# Swapping side chains in a nanobody against a Cu/Zn superoxide dismutase

The starting design was a 120-residue nanobody (VHH) with no reliably modelled position on its target, the copper/zinc superoxide dismutase (SODC) of Actinoalloteichus.

Target sequence: MVPTGSKVAVTAWGLWDGRTNIVLGVTGLTPGHAYGAHLHQEPCGDEPEDAGPHYQNEVDPVQPSVDPAYANPENEVWLDFTPDADGEAVAMTSVGWRPTGSERRSVVIHAHHTATGEGEAGTAGERLACVTVRA

Starting nanobody: QVQLVETGGGLVQAGGSLRLSCAASGNISDIFFMGWFRQAPGKQRELVAAIFIKGRIMYADSVKGRFTISRDNTKGSVYLQMNSLKPEDTAVYYCAADEWVPLGEDLKYWGRGTQVTVSS

Here is the predicted structure of the unmutated complex.
């Protein structure tokens, strides 16, 4: 659930050693509420599920992926954040690889912070907002 | 459109200081990110320092404590104060910016760069 007047921006760049930095900026979200955010395989579409599953560097053969060996912040891009008193946040993460195989993907903001436990790893609830990115 | 012009590069002795300036012109009201990247010969471009909305700042580990990024919103300029310079800081320094968009993209605006050479 994203309030009217909210803004989302995603900036990404590669590093000389093959790493990728991704930064998510948000305004106008609920102060103090913990959100999950992840890189997804597909660009945004008309439906939340059109963004597809999380992008994984090493793809879990069991889908949907909830195995912490695959659904973790080193094999996926996680950008979890909690907005400050002004409803603003900047989240950054770095992964040791670059996404391949597509010119466009998405970052999806979810209703809850990202779970890490067995059988639920990578889950963060309802898909609230989607930003198509060029990775 | 936003245009970025860097100034302030040059040759300096190790231990010395330089101040880089980035003048931004055009429609700058929607800029989410402004920052400095550098590229040494034979290497890929790397982030040096960035400033985001509400003055949030990031630095590369290699420059923390030596470099300071700041912004003058009145002039639309971003500055990089570089102290205690080392030969390994030698590179072309680029100003870069990105804007709020419903479709996220790679960094949209880049300056032409300014050379910084630190002699040993």
């Amino acid at each position: 659930m994203v309030p009217t007047g909210s803004k989302v921006a995603v900036t990404a760049w590669g590093l000389w050693d093959g790493r990728t930095n991704i930064v998510l900026g948000v305004t106008g979200l609920t102060p103090g509420h913990a959100y999950g955010a992840h890189l997804h395989q597909e660009p945004c579409g008309d439906e939340p599920e059109d963004a597809g599953p999380h992008y994984q560097n090493e793809v879990d053969p069991v889908q949907p992926s909830v195995d912490p060996a695959y659904a973790n912040p080193e094999n996926e891009v996680w950008l979890d954040f909690t907005p400050d008193a002004d409803g603003e946040a900047v989240a950054m993460t770095s992964v040791g690889w670059r996404p391949t195989g597509s010119e466009r993907r998405s970052v999806v903001i979810h209703a809850h912070h990202t779970a890490t436990g067995e059988g639920e790893a990578g889950t963060a609830g309802e898909r609230l907002a989607c930003v198509t990115v060029r990775a | 459109q936003v245009q970025l012009v860097e100034t302030g590069g040059g040759l300096v002795q190790a231990g010395g200081s330089l101040r880089l300036s980035c003048a931004a012109s055009g429609n700058i009201s929607d800029i989410f990110f402004m920052g400095w990247f550098r590229q040494a010969p034979g290497k890929q471009r790397e982030l040096v320092a960035a400033i985001f909305i509400k003055g949030r700042i990031m630095y590369a580990d290699s420059v923390k404590g030596r470099f300071t990024i700041s912004r003058d919103n009145t002039k639309g300029s971003v500055y990089l104060q570089m102290n205690s310079l080392k030969p390994e800081d030698t590179a072309v320094y680029y100003c870069a910016a990105d804007e709020w968009v419903p479709l996220g993209e790679d960094l949209k605006y880049w300056g032409r760069g300014t050379q910084v050479t630190v002699s040993s």

All structures and binding changes here were computed, not measured. Numbering runs sequentially along each chain, without an antibody scheme. Each mutant was built on and compared with the baseline, meaning the best design up to that point.

## 1. W100->Q/G104->I

In the W100->Q/G104->I mutant, predicted recognition of the target was poorer than in the baseline. CDR3 traded an aromatic ring for a polar amide, and a flexible glycine for a branched residue. Neither design docked convincingly, so contacts could not explain the drop.

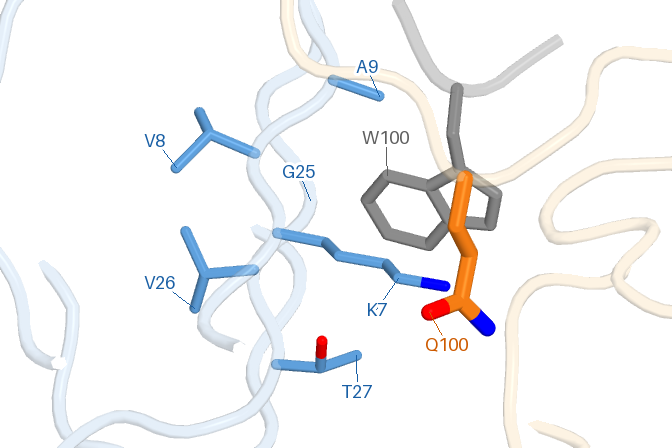
W100->Q, with the old side chain gray, the new one orange, and target K7, V8, A9 and G25 to T27 blue. These views use one predicted model apiece and draw its polar contacts as dashes; some don't hold up in repeat predictions, and the text doesn't count them.

## 2. F32->Y/M58->K

With F32->Y/M58->K, binding was expected to decrease. The swaps added a hydroxyl to CDR1 and a positive charge to CDR2, but there was still no dependable complex to interpret. The starting design remained the baseline.

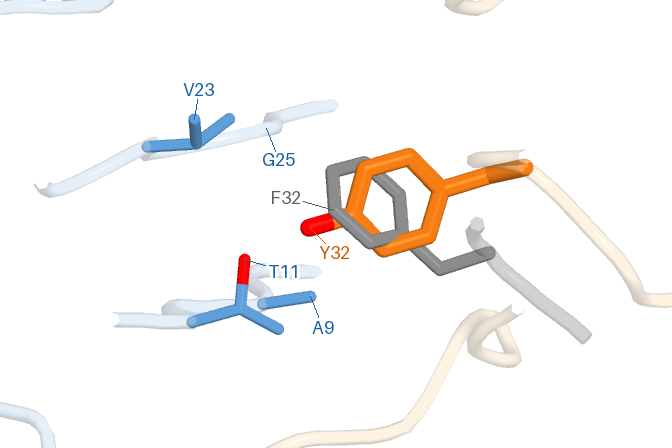
F32->Y beside target A9, T11, V23 and G25.

## 3. W100->F/D106->S

The computed outcome for W100->F/D106->S was positive for binding, and both swaps were kept. The nanobody now had a defined position. In CDR3, F100 lay against two target strands, K7 to A9 and G25 to T27, while S106 touched target A9 and hydrogen-bonded to the backbone of target V10. A smaller ring may have fitted that surface better, and serine may have suited the backbone better than a carboxylate, but neither swap was tested alone.

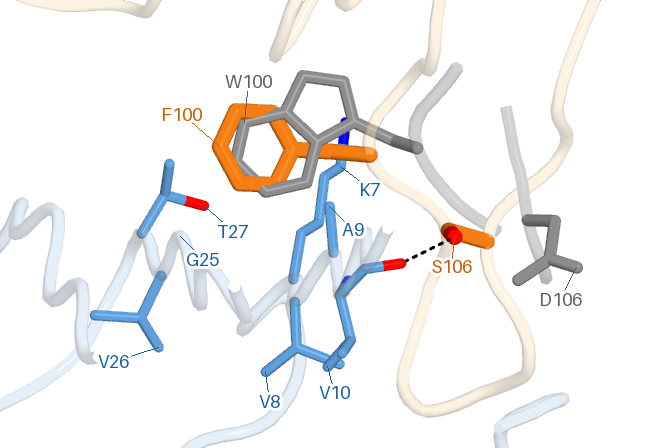
W100->F/D106->S with target K7 to V10 and G25 to T27.

## 4. F52->Q/F100->Y

F52->Q/F100->Y was predicted to be affinity-reducing and was dropped. In the baseline, CDR2's F52 rested on target W13 and V23, and F100 covered the strands around target A9 and G25. The mutant could no longer be placed reliably, possibly because both swaps brought polar groups into largely nonpolar contacts.

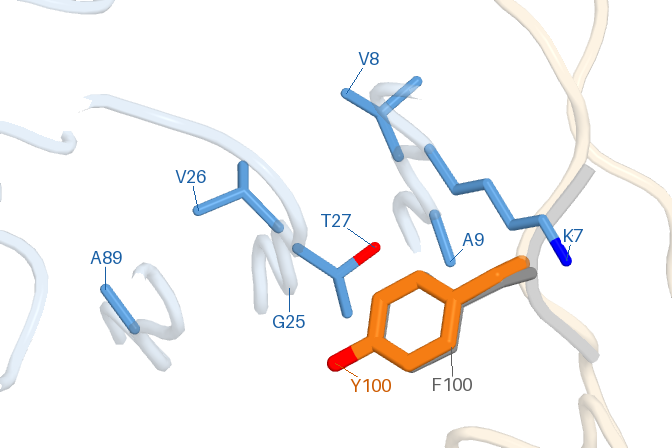
F100->Y with target K7 to A9, G25 to T27 and A89.

## 5. F100->L/G104->L

Taken as a pair, F100->L/G104->L appeared to disfavor modelled binding, so the baseline stood. Binder F100 had made broad contact, whereas G104 only grazed target V8, V131 and T132. Docking became uncertain, perhaps because leucine could not replace a flat ring at 100, or crowded the loop at 104.

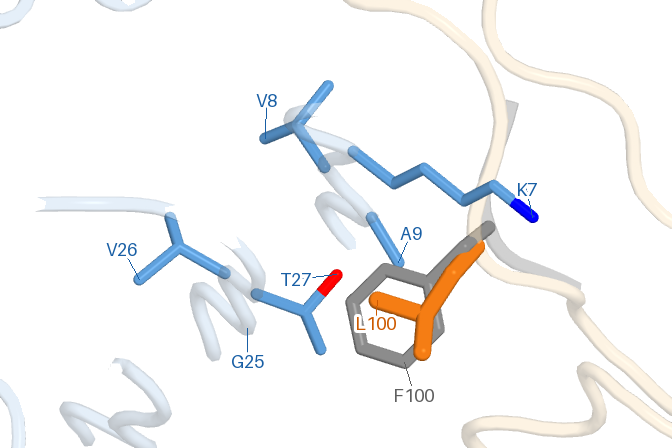
F100->L against target K7 to A9 and G25 to T27.

## 6. F32->Y

Given F32->Y alone, the nanobody was predicted to bind worse, and phenylalanine stayed. This CDR1 ring had nestled among target A9, V23, L24, G25 and V90. One added hydroxyl was enough to lose the defined binding mode, which suggested that this nonpolar patch offered it no room or no hydrogen-bond partner.

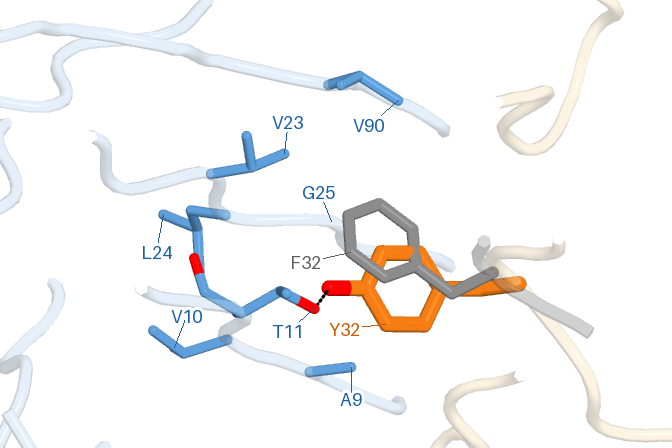
F32->Y among target A9 to T11, V23 to G25 and V90.

## 7. D30->L/F32->Y

Modelled recognition was poorer in the D30->L/F32->Y mutant, which was discarded. Besides repeating the tyrosine, it removed the salt bridge from CDR1's D30 to target K7, and no trustworthy placement emerged. Since tyrosine was unfavorable by itself, the leucine's contribution was unclear.

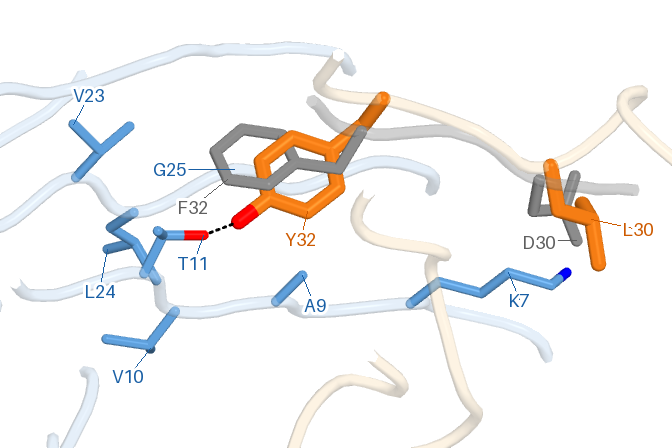
D30->L/F32->Y near target K7, A9 to T11 and V23 to G25.

## 8. I53->W/V101->I

Once I53->W/V101->I was introduced, binding was expected to fall, and neither swap was kept. In CDR2, I53 had contacted target V90, and tryptophan reached target G25 as well. Binder residue 101 retained its backbone hydrogen bond to target V8, and binder L103 gained contact with target A129. However, binder K54 lost its salt bridge to target D86, so the bulky ring may have disturbed its neighbor.

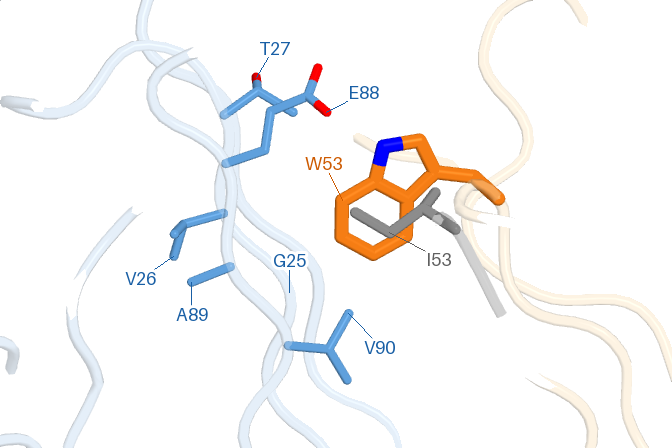
I53->W beside target G25 to T27 and E88 to V90.

## 9. I53->S

Against the baseline, I53->S computed as positive for binding and was carried forward. Serine gave up the contact with target V90 and found no lasting partner. Elsewhere, binder L103 settled onto target V8 and A129, and binder G104 formed a backbone hydrogen bond with target T132. Binder F32 lost target L24, and S106 lost its hydrogen bond to target V10. A smaller residue at 53 may have let CDR3 seat more comfortably.

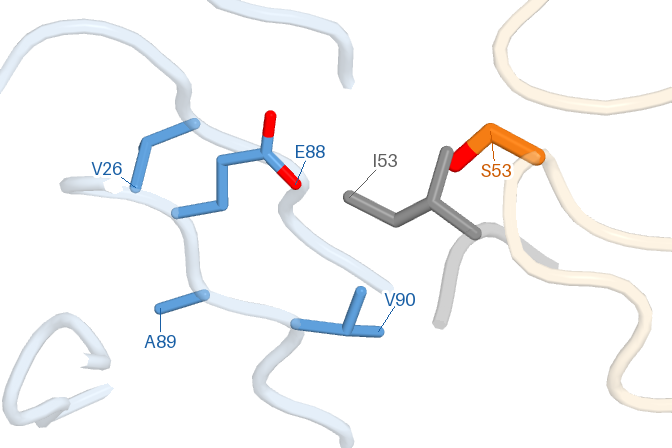
I53->S with target V26, E88, A89 and V90.

## 10. D98->V/P102->H

D98->V/P102->H was predicted to be strongly affinity-enhancing and became the baseline. In CDR3, D98's hydrogen bond to target T11 gave way to valine packing against the same residue. Where P102 had only brushed target S6 and K7, histidine hydrogen-bonded to the S6 backbone.

Binder S106 and K108 also gained hydrogen bonds to the target backbone at V10 and A12, respectively. Binder L107 met target R134, while L103 eased off target V8 and A129. Not having to strip water from an aspartate could have helped, as could replacing a rigid proline with a hydrogen-bond donor, but their shares could not be separated.

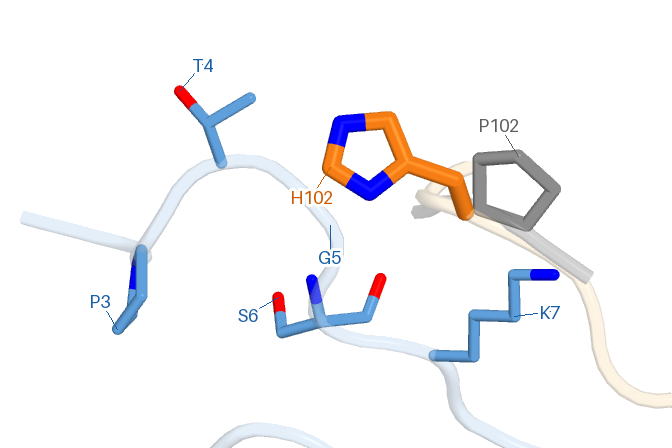
P102->H alongside target P3 to K7.

## 11. L103->N/L107->R

Together, L103->N/L107->R appeared binding-neutral in the prediction, and the baseline stayed. Binder L103 had only skimmed target A129 and C130, and asparagine made no steady contact. Binder R107 still leaned on target R134 but put like charges close together. A new contact between binder H102 and target G5 may have offset any repulsion.

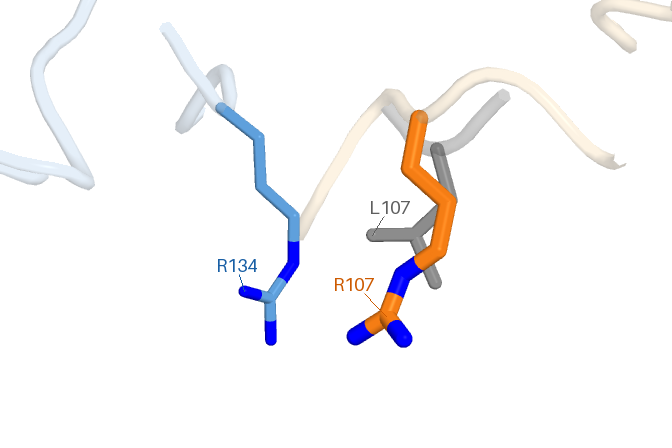
L107->R next to target R134.

## 12. F52->L/L103->H

Given F52->L/L103->H, the nanobody was predicted to bind better, and both swaps were adopted. Binder L52 preserved the contact with target V23, while H103 had no persistent partner in place of leucine's faint ones. The gains came elsewhere: binder F32, F33 and V101 picked up target L24, W13 and V8, respectively, although L107 left target R134. The benefit may therefore have been indirect, through closer seating of other residues.

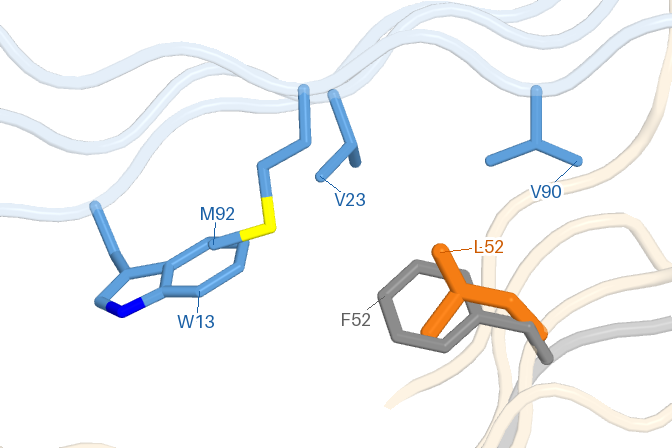
F52->L among target W13, V23, V90 and M92.

## 13. R56->P

In the R56->P mutant, predicted recognition was about equal to that of the baseline, which was retained. This CDR2 arginine had only glancing contact with target V90 and M92, and proline had none that lasted. There was apparently little to lose here.

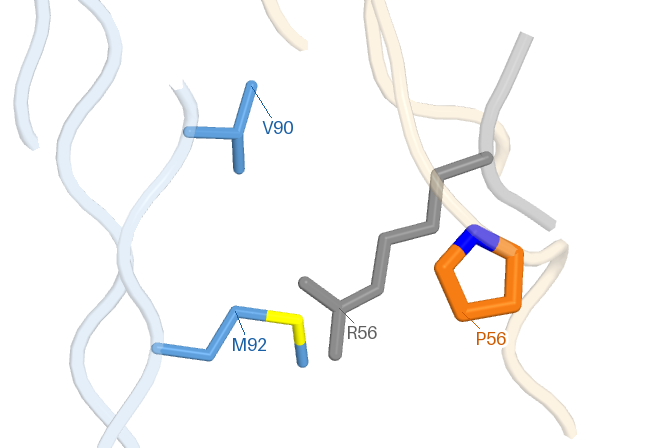
R56->P near target V90 and M92.

## 14. F33->N/H102->E

With F33->N/H102->E, binding was expected to decrease sharply, and the mutant was rejected. CDR1's F33 had pressed against target T11 and W13, but asparagine scarcely reached T11. Binder E102 kept histidine's contact with target K7 while losing target G5 and the S6 hydrogen bond. Binder V101's packing against target V8 and K108's bond to target A12 also disappeared. Losing either ring could have loosened the interface, and glutamate formed no compensating salt bridge with target K7.

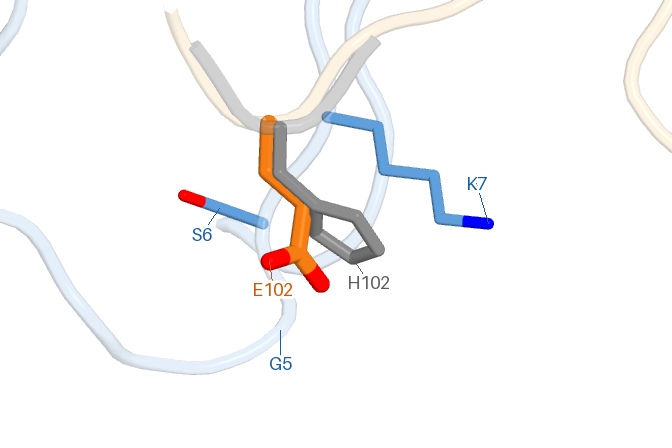
H102->E beside target G5, S6 and K7.

## 15. V101->Y/G104->T

As a pair, V101->Y/G104->T appeared to disfavor computed binding and was not kept. Both CDR3 positions retained their backbone hydrogen bonds, to target V8 and T132 respectively, but tyrosine did not reproduce valine's packing against V8. Larger side chains may have fitted poorly where the two backbones ran so close.

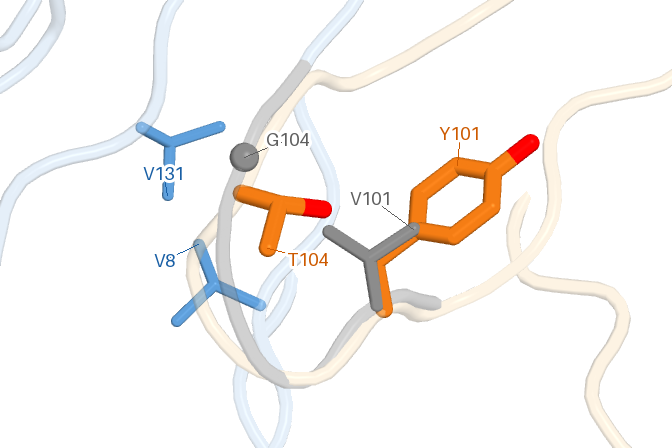
V101->Y/G104->T with target V8 and V131.

## 16. D30->R/E105->L

A nanobody carrying D30->R/E105->L was predicted to bind worse, so both acids stayed. Binder R30 replaced a salt bridge to target K7 with a like-charge encounter. In CDR3, L105 still touched target T132 but lacked glutamate's salt bridges to target R104 and R134. Binder L52 and S106 also lost packing against target V23 and V10. The loss of complementary charges was the likeliest cause.

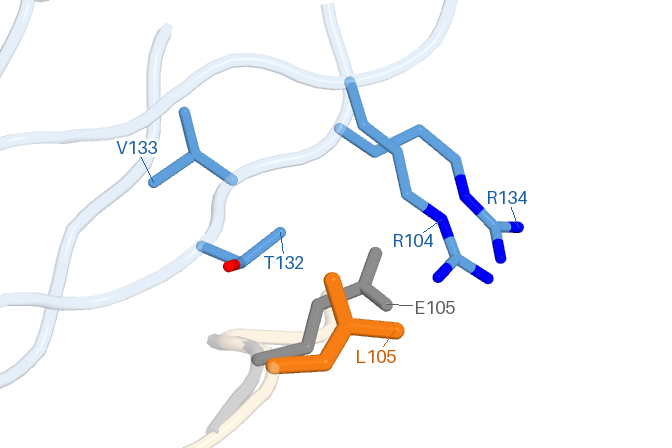
E105->L with target R104 and T132 to R134.

## 17. E99->M

The computed outcome for E99->M was essentially flat for binding, leaving the baseline unchanged. Either residue at this CDR3 position only grazed target V8 and A9. Binder V101 shifted its packing from target V8 to V131, and L52 and S106 stopped packing against target V23 and V10, with little apparent net effect.

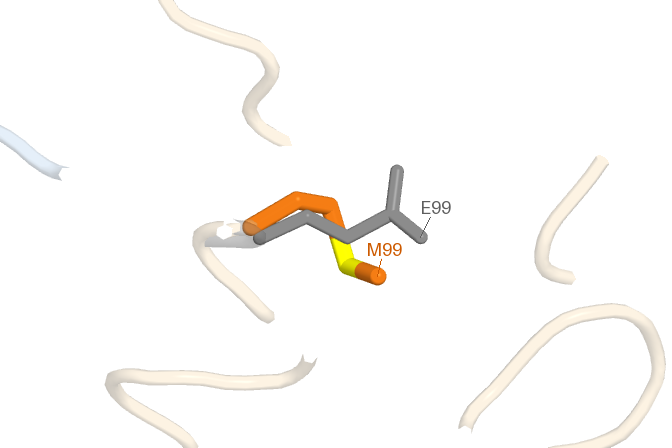
E99->M, with no target residue near enough to draw.

## 18. F33->M/S106->T

F33->M/S106->T was predicted to be strongly affinity-reducing and was discarded. The nanobody shifted, with M33 lying on target A9 and V23 instead of T11 and W13. Binder T106 kept the hydrogen bond to target V10, but moved its packing to A9 and lost the backbone bond to target T132. Binder F32 slid from target V23 and L24 toward V8, V26 and T27, and D30 lost its salt bridge to target K7. Either the missing ring or threonine's extra methyl could have driven the move.

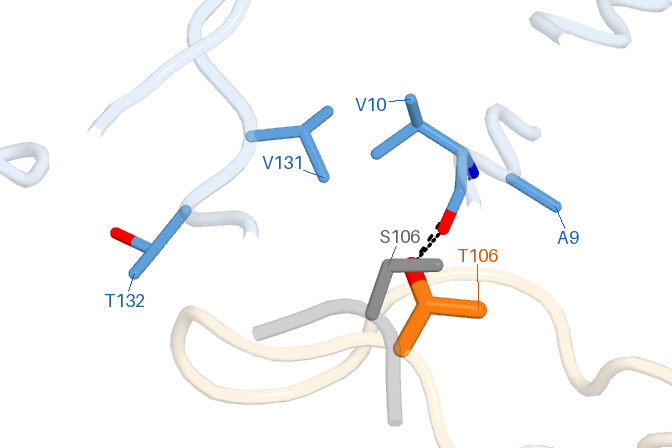
S106->T among target A9, V10, V131 and T132.

## The best design and what this target wants

The best design was mutant 12, which carried F52->L/I53->S/D98->V/W100->F/P102->H/L103->H/D106->S relative to the start. It had a confidently modelled interface and was predicted to bind far better than the starting nanobody.

Final sequence: QVQLVETGGGLVQAGGSLRLSCAASGNISDIFFMGWFRQAPGKQRELVAAILSKGRIMYADSVKGRFTISRDNTKGSVYLQMNSLKPEDTAVYYCAAVEFVHHGESLKYWGRGTQVTVSS

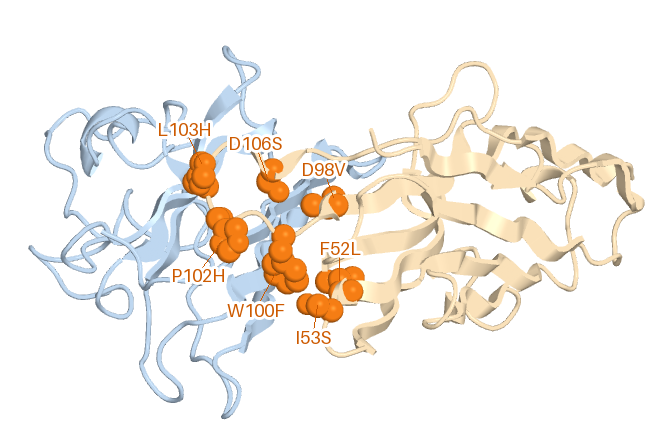
The final complex, with the target pale blue, the binder pale orange and side chains that differ from the start as orange spheres.

The predictions favored a binder that covered the target's strands with nonpolar side chains. Phenylalanines at 32 and 100 lay over the surface around target A9 and G25, and V98 met target T11. Binder F33, M58 and framework residues F37 and L47 gathered around target W13, with L52 on target V23.

They also favored a CDR3 that hydrogen-bonded to the target backbone, through compact V101, G104 and S106 and the donors H102 and K108. Complementary charges completed the interface: binder D30 faced target K7, E105 faced target R104 and R134, and K54 faced target D84, D86 and E88. Small serine was preferred at binder position 53, while 56 and 99 tolerated the swaps tried.

The clearest thing to avoid in the binder, by these predictions, was tyrosine at 32. Paired swaps also argued, less specifically, against replacing F33, F100 or H102, enlarging residues 53, 101, 104 or 106, and removing the acids at 30 and 105.